# A minibinder against a bacterial phosphatase-like domain

Target sequence: MSIRQLSNEVAVCGQISPDDLEAIAELGFKTIVNNRPDHEVGAQLAHAVIEAKAKSLGLAIHYLPMEVGQPPSEILLEDFKRILDAAEKPVLAYCRSGNRSGQIYMGACALK

Starting binder sequence: NNLSESNRKLAADVELETEDTDNAATVWRIGDRYIVKLFTYNKKTGVWKAVTIGADLTLEEAKRVLEEIARALEKAGFEVVSFYEYPQ

This is the structural model for those sequences.
């Protein structure tokens, strides 16, 4: 699992599994944002499965999917900013490669 | 898209990157035909660009176009970071 720091508060990575979440919690992350649509993954990686494990470890988790091949919508960027503003930090956002999560973060930062 | 982009379904994609850009070469299905597009995000400017590479293709033609553009970009220094085919 390759984690990229984007700021003091936010890091991104590619797809995680339920088994990764213990290490993620041990690294000090408090909040997970899943930017990967469920239709891209098999049942074992569905948001509900990741969410159940994250909650069992005391991690907050949000589902905020972005489709490949288009810019994030303004609504998506506003929702991410709202989550980040309220979230317990640090936040780990993920998608398939981490690139969409990074695009969302940079776009949310450029709002205003 | 001739009528609406909401009528498209993603069939495959390859994500590639450089230091300055995130890129997705994508295959979209509309009915029984396929379109290949390249989306680029410039990380320094925040600008998105899209180019249609092929249109009105069969699935086999679209897969070949996708492979060709991904290979060409890789030779030009883009790093392939993921590949995905959606169930048909």
């Amino acid at each position: 699992m390759s984690i990229r720091q984007l700021s003091n508060e936010v890091a991104v990575c590619g797809q995680i599994s339920p088994d990764d979440l213990e290490a993620i919690a041990e690294l000090g992350f408090k909040t997970i944002v899943n930017n990967r649509p469920d239709h891209e993954v098999g049942a074992q990686l569905a948001h509900a499965v990741i969410e159940a494990k994250a909650k069992s470890l005391g991690l907050a988790i949000h589902y905020l999917p972005m489709e490949v091949g288009q810019p994030p919508s303004e609504i998506l960027l506003e929702d991410f900013k709202r989550i980040l503003d309220a979230a317990e930090k640090p936040v780990l956002a993920y998608c398939r490669s981490g690139n969409r999560s990074g695009q969302i973060y940079m776009g949310a930062c450029a709002l205003k | 898209n001739n009528l609406s982009e909401s009528n498209r379904k993603l069939a495959a994609d390859v994500e590639l990157e450089t230091e300055d850009t995130d890129n997705a070469a994508t295959v979209w299905r509309i009915g029984d035909r396929y379109i290949v597009k390249l989306f680029t995000y410039n990380k320094k400017t925040g600008v998105w660009k899209a180019v249609t590479i092929g249109a009105d293709l069969t699935l086999e033609e679209a897969k070949r176009v996708l492979e060709e553009i991904a290979r060409a970009l890789e030779k030009a220094g883009f790093e392939v970071v993921s590949f995905y085919e959606y169930p048909q």

The target is a beta-lactamase hydrolase-like protein phosphatase-like domain-containing protein from Pseudomonadota. Its site combines a loop running from Glu67 to Pro71, another carrying Arg96 and Ser97, a helical face from Asn99 to Ala110, and a patch around Glu40. The 88-residue binder meets this surface mainly with side chains from five strands.

The structures and binding effects described here may be plausible, but all are computed and none is measured. Each candidate is compared with the parent, meaning the best design up to that point.

## The strands facing the target's loops and helix

Were the binder to take on Asp22Pro, the predicted result would be a large loss of binding. Asp22, in strand 2, rests against target Asn99 and hydrogen-bonds to target Gln103, whereas the candidate has no reliable docked arrangement. Proline removes both the carboxylate and the backbone NH, so it may disturb the strand as well as the contact.

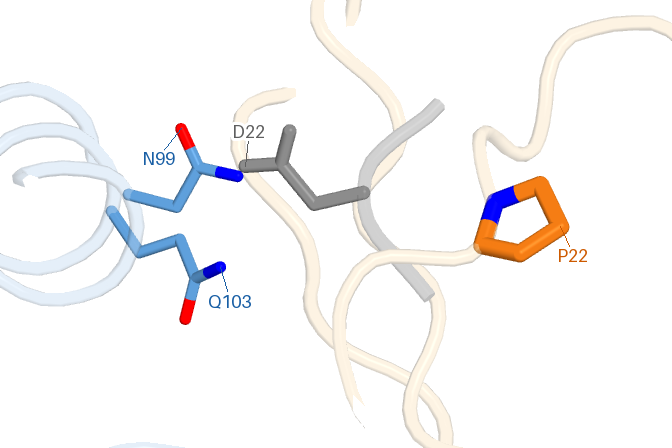
Asp22Pro overlaid on the parent's pose, with the old side chain in gray, the new in orange, and target Asn99 and Gln103 in blue. Only one of the repeated predictions is pictured each time, with dashes for its possible hydrogen bonds; the discussion ignores those that don't recur across predictions.

Asp13Ile greatly weakens predicted binding. From strand 1, Asp13 lies against target Val68 and forms a salt bridge with target Arg96. With isoleucine, the binder's placement becomes uncertain. A hydrophobic side chain could suit the valine but cannot pair with arginine, which suggests that the charge matters here.

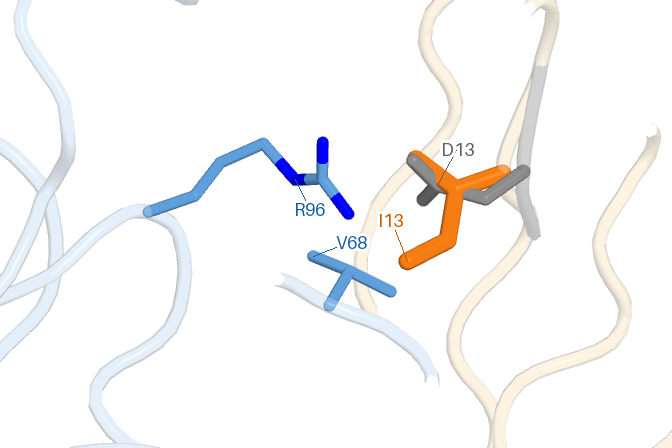
Asp13Ile on the parent's pose, beside target Val68 and Arg96.

Introducing Trp48Phe sharply lowers the binder's computed affinity. Trp48, in strand 4, spreads across target Met66, Pro71, Pro72 and Gln103. No dependable complex emerges with phenylalanine, whose smaller ring probably covers too little of this surface.

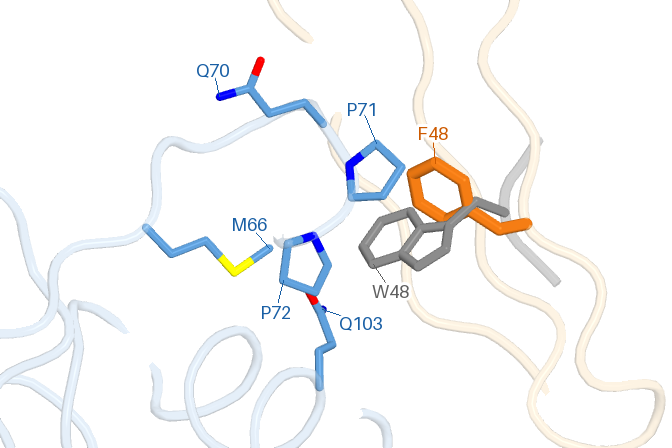
Trp48Phe on the parent's pose, among target Met66, Pro71, Pro72 and Gln103.

With Ala24Leu, the expected result is a severe loss of binding. Ala24, in strand 2, only grazes target Val68, and the candidate cannot be placed with confidence. A light contact need not mean spare room: leucine may crowd the target loop or its own neighbours.

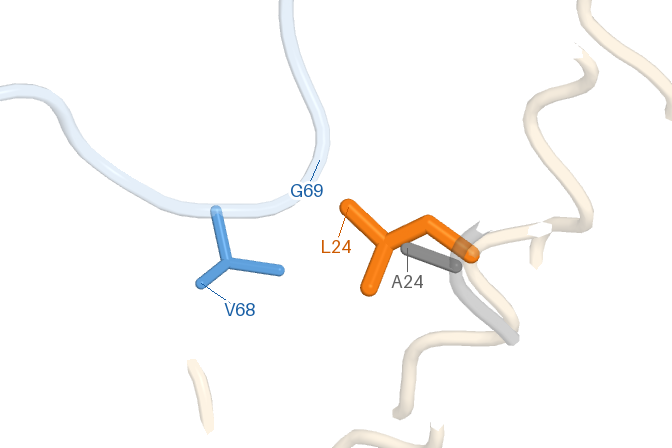
Ala24Leu overlaid on the parent, next to target Val68 and Gly69.

Asp22Met is predicted to weaken binding greatly. Methionine cannot reproduce the aspartate's hydrogen bond to target Gln103, and no settled binding mode is found. Since methionine sits comfortably in strands, backbone distortion is unlikely to be the whole explanation at this position; a short, polar group seems to suit it.

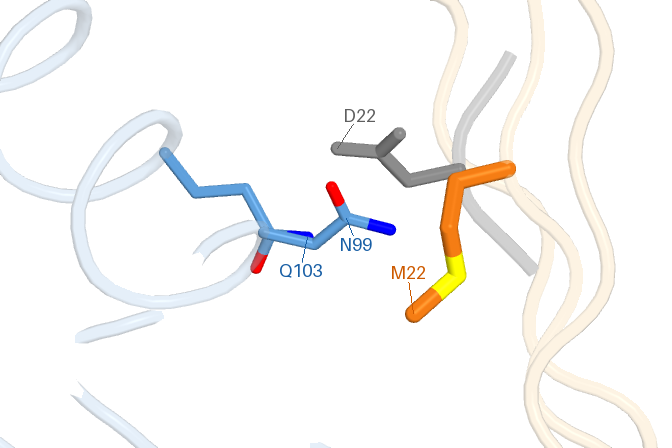
Asp22Met on the parent's pose, facing target Asn99 and Gln103.

Introducing Thr26Leu lowers modelled affinity by a wide margin. Thr26, in strand 2, brushes target Val68 and Gly69, while the leucine's contacts cannot be assigned reliably. As at binder position 24, extra bulk may prevent the sheet from approaching the loop closely.

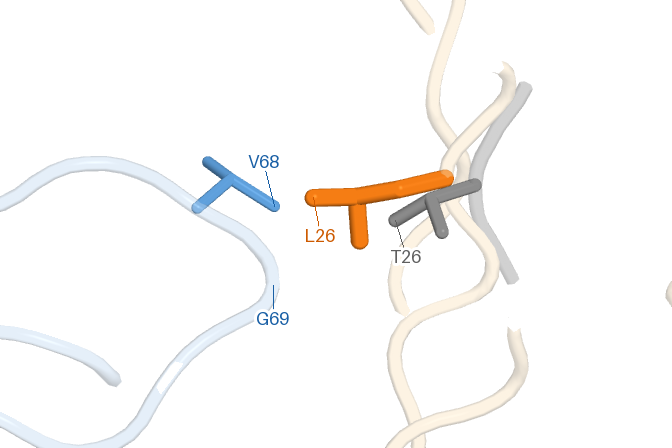
Thr26Leu overlaid on the parent, beside target Val68 and Gly69.

Were the binder to adopt Glu15Tyr, it would be expected to bind far more weakly. Glu15, in strand 1, lies along target Arg96 and forms a salt bridge with it. The candidate has no trustworthy docking, plausibly because a bulky, neutral ring replaces a charged partner for the arginine.

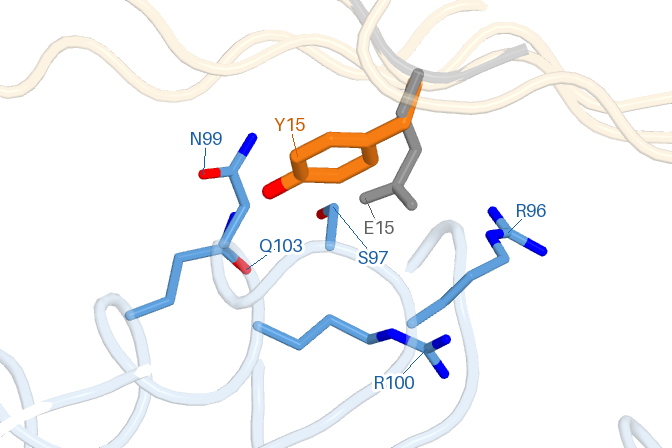
Glu15Tyr on the parent's pose, near target Arg96, Ser97, Asn99 and Arg100.

Ala50Leu strengthens predicted binding. Ala50, in strand 4, has no lasting contact with the target, whereas leucine just reaches target Gly69 and Pro71. Elsewhere, binder Glu15 gains packing against target Val68, binder Phe39 against target Gln70, and binder Asp22 adds a hydrogen bond to target Asn99. Binder Trp48 gives up target Met66, Pro72 and Gln103. The benefit may therefore come from a reseating of the sheet as much as from the leucine's own contact. This candidate becomes the parent.

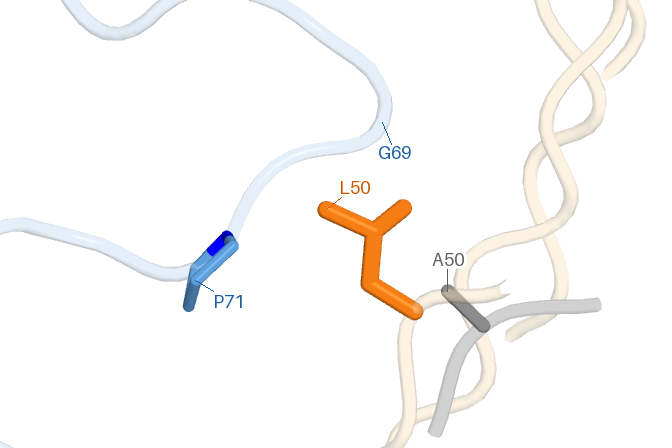
Ala50Leu beside target Gly69 and Pro71.

Introducing Trp28Val into this parent sharply lowers its predicted affinity. Trp28, in strand 2, now only skims target Glu67, Val68 and Gln70, yet valine leaves the complex ill defined. Such light contacts do not explain the size of the loss; the indole may also support nearby binder side chains.

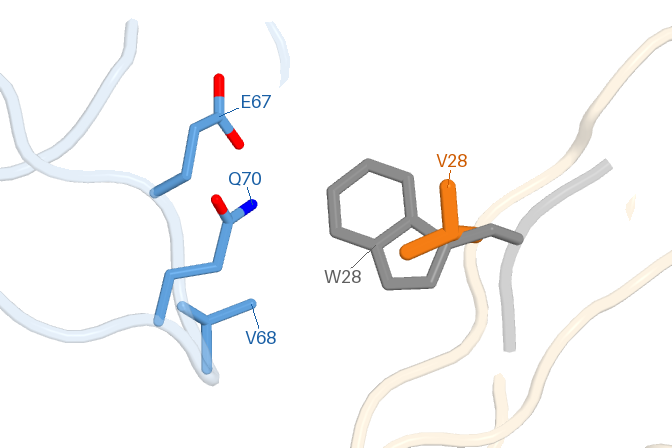
Trp28Val on the parent's pose, with target Glu67, Val68 and Gln70.

Were the Leu50 parent to take on Glu15Tyr, the computed result would again be a large loss. Here Glu15 touches target Val68 and keeps its salt bridge to target Arg96, and tyrosine again yields no credible placement. The same outcome in both backgrounds supports a role for the charge pair.

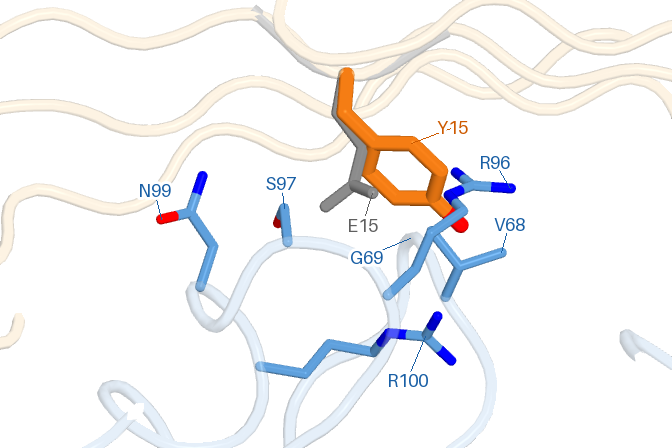
Glu15Tyr overlaid on the Leu50 parent, near target Val68, Arg96, Ser97 and Asn99.

## The helical face from Gln103 to Ala110

Gly46Val strengthens modelled binding. Gly46, in strand 4, scarcely meets target Met106, while valine settles against both Met106 and Ala110. Covering this nonpolar stretch of the target helix is the likely benefit. Binder Tyr41 also gains a hydrogen bond to the backbone of target Gln103, and binder Glu17 a salt bridge to target Arg4, although binder Glu17 and Asp22 lose their hydrogen bonds to target Asn99. Val46 joins Leu50 in the parent.

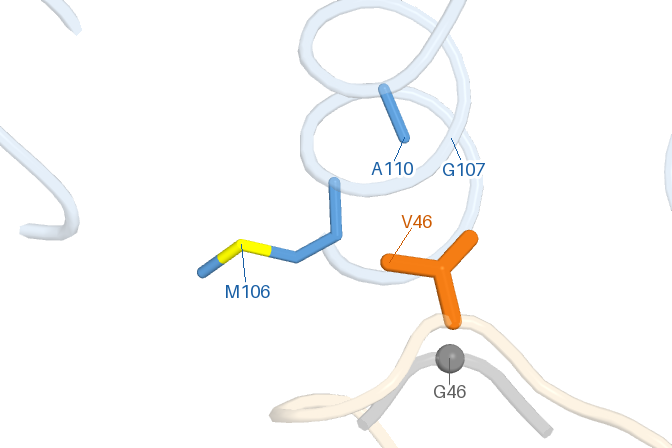
Gly46Val facing target Met106, Gly107 and Ala110.

Introducing Tyr41Ser keeps predicted affinity about the same. Tyr41, in strand 3, leans on target Gln103 and hydrogen-bonds to the target backbone at Gln103 and Gly107; serine hardly reaches Gln103. Binder Glu15, Glu17 and Asp22 each gain a hydrogen bond to target Asn99, while losing their respective links to target Val68, Arg4 and Gln103. These exchanges may roughly cancel, and the parent retains Tyr41.

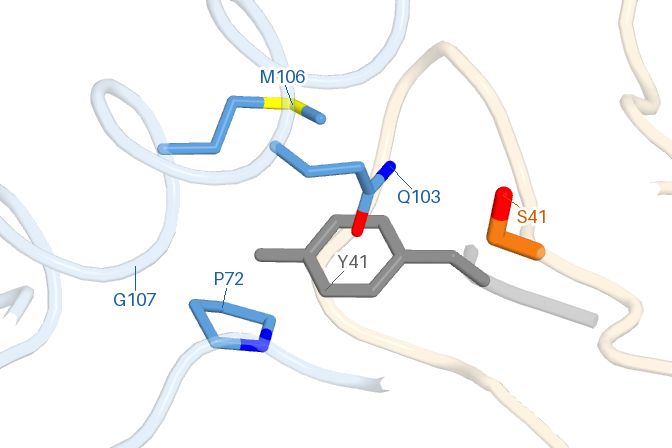
Tyr41Ser with target Pro72, Gln103, Met106 and Gly107.

## The polar contacts and the Gln70 loop

Were the binder to take on Tyr84Gln, the predicted result would be an improvement in binding. In the current parent, Tyr84 of strand 5 makes only glancing contact with target Arg96. Glutamine hydrogen-bonds to target Arg36, Arg96 and the backbone of Glu40, and its flexible amide, both donor and acceptor, appears well matched to that mixture. Binder Glu17 also recovers its hydrogen bond to target Asn99, and binder Trp28 closes against target Gln70. The edit is carried forward.

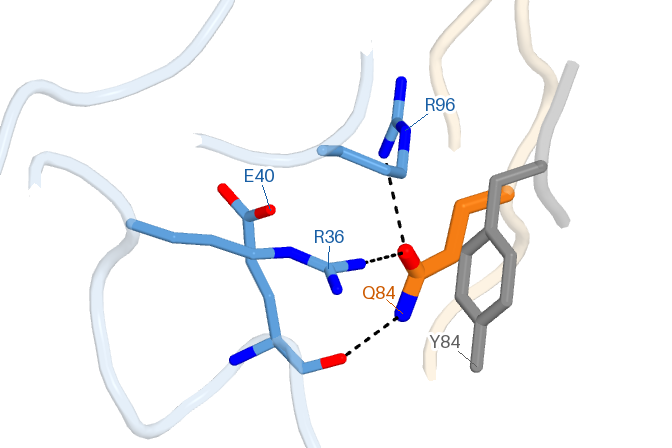
Tyr84Gln among target Arg36, Glu40 and Arg96.

Arg8Tyr greatly weakens computed binding. Arg8 reaches from a binder loop to hydrogen-bond with target Gln70, whereas tyrosine holds no steady contact. Binder Phe39 gains packing against target Gln103, but binder Asp22 and Tyr41 lose their hydrogen bonds to that residue, and binder Val46 parts from target Ala110. The long arginine may thus help to position the whole sheet.

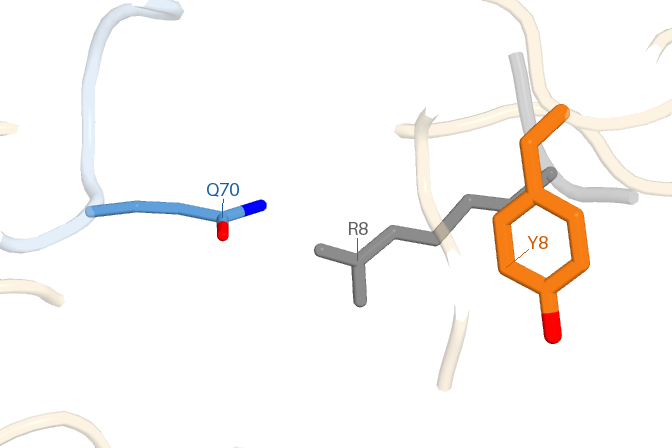
Arg8Tyr beside target Gln70.

Introducing Gln84His lowers expected affinity. The glutamine's hydrogen bonds to target Arg36, Arg96 and Glu40 give way to faint contact with the latter two. Histidine is polar too, but its rigid ring, like that of tyrosine, probably cannot place donors and acceptors where the amide does.

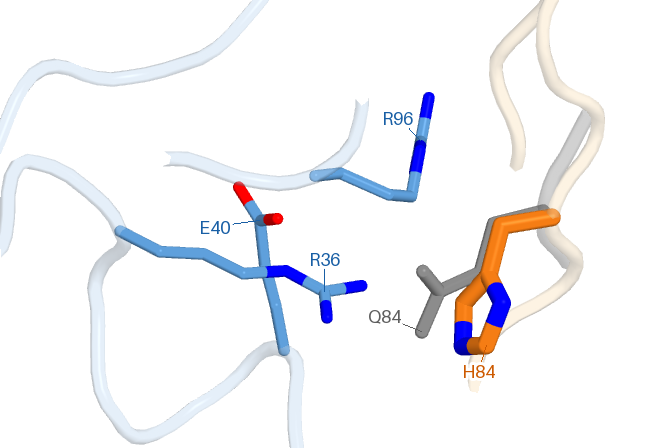
Gln84His among target Arg36, Glu40 and Arg96.

With Asp22Asn, the modelled result is a large loss of binding. Asparagine still rests against target Asn99 but no longer hydrogen-bonds to target Gln103. Binder Tyr41 loses its bond to the Gln103 backbone, and binder Trp28 and Val46 lose their packing against target Gln70 and Ala110, respectively. Because asparagine is nearly the same shape as aspartate, the carboxylate itself seems important. Its hydrogen bond alone is an incomplete explanation, since the Tyr41Ser candidate loses that bond at no evident cost.

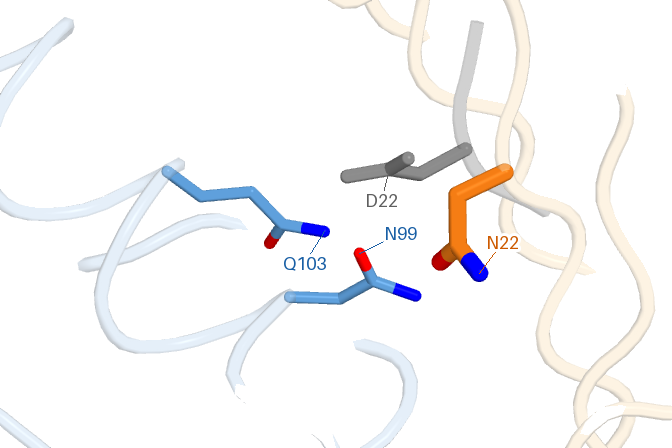
Asp22Asn facing target Asn99 and Gln103.

Glu17Gln leaves predicted binding essentially unchanged. Both side chains hydrogen-bond from strand 1 to target Asn99, so charge appears dispensable here. An acid-to-amide exchange can evidently be tolerated at one position and costly at another, even beside the same target residue. The parent keeps Glu17.

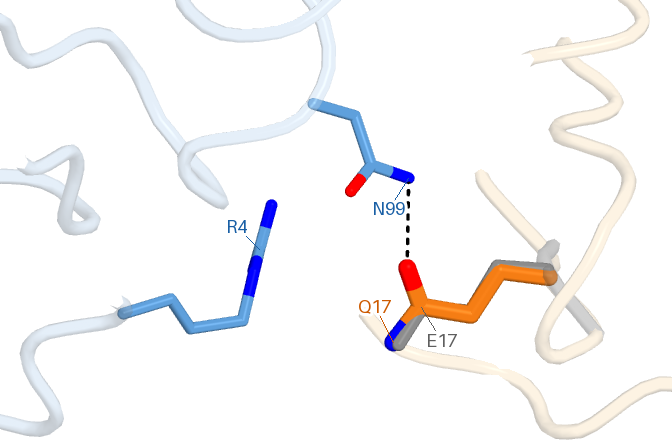
Glu17Gln with target Arg4 and Asn99.

Introducing Asp22Pro into the current parent steeply lowers computed affinity, as it does in the starting design. The aspartate's contacts with target Asn99 and Gln103 give way to an uncertain docking. The edits accumulated elsewhere apparently cannot make up for this residue.

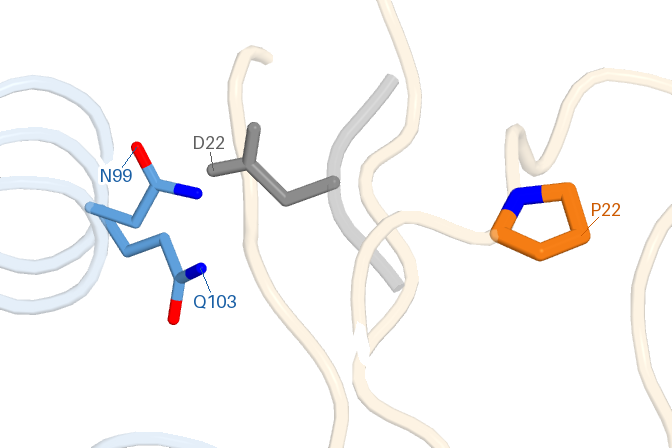
Asp22Pro overlaid on the current parent, beside target Asn99 and Gln103.

Were the binder to take on Phe39Trp, the expected result would be far weaker binding. Phe39, in strand 3, fits against target Gly69, Gln70 and Pro71, and the candidate finds no convincing position on the target. The larger indole probably overfills a space that a phenyl ring already occupies well.

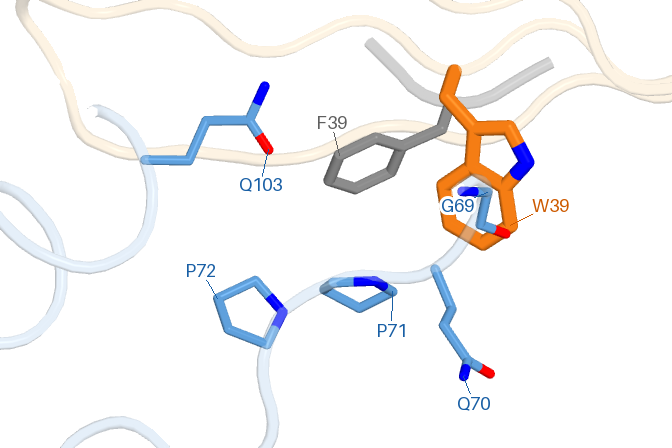
Phe39Trp on the parent's pose, near target Gly69, Gln70 and Pro71.

## The interface as a whole

The best design carries Gly46Val + Ala50Leu + Tyr84Gln. It is predicted to bind far better than the starting design, and its interface is modelled with confidence.

Final binder sequence: NNLSESNRKLAADVELETEDTDNAATVWRIGDRYIVKLFTYNKKTVVWKLVTIGADLTLEEAKRVLEEIARALEKAGFEVVSFQEYPQ

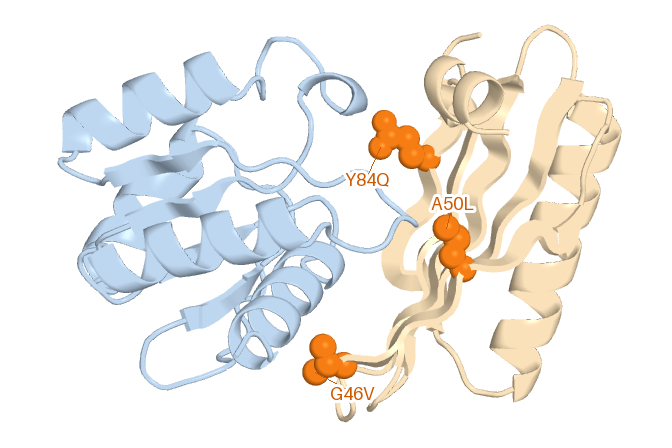
The final complex, with the target in pale blue, the binder in pale orange, and the side chains of Val46, Leu50 and Gln84 as orange spheres.

Around target Arg96, the predictions favor acidic and hydrogen-bonding partners. Binder Asp13 and Glu15 supply salt bridges, Ser82 and Tyr86 add hydrogen bonds, and a glutamine at position 84 links the arginine's surroundings to target Arg36 and Glu40 better than either ring tried there.

Along the target loop from Val68 to Pro71, they favor closely matched sizes: small binder residues at 24 and 26, phenylalanine at 39, tryptophans at 28 and 48, and leucine at 50, with Arg8 bonding to target Gln70. Against the target helix, they favor aspartate at binder position 22, facing Asn99 and Gln103, and a compact hydrophobic residue such as valine at 46, facing Met106 and Ala110. Binder positions 17 and 41 are more forgiving, accepting glutamine and serine respectively.

The binder changes that the predictions advise against are replacing the acids at 13, 15 or 22, exchanging Arg8 for tyrosine, shrinking either interface tryptophan, and adding bulk at 24, 26 or 39.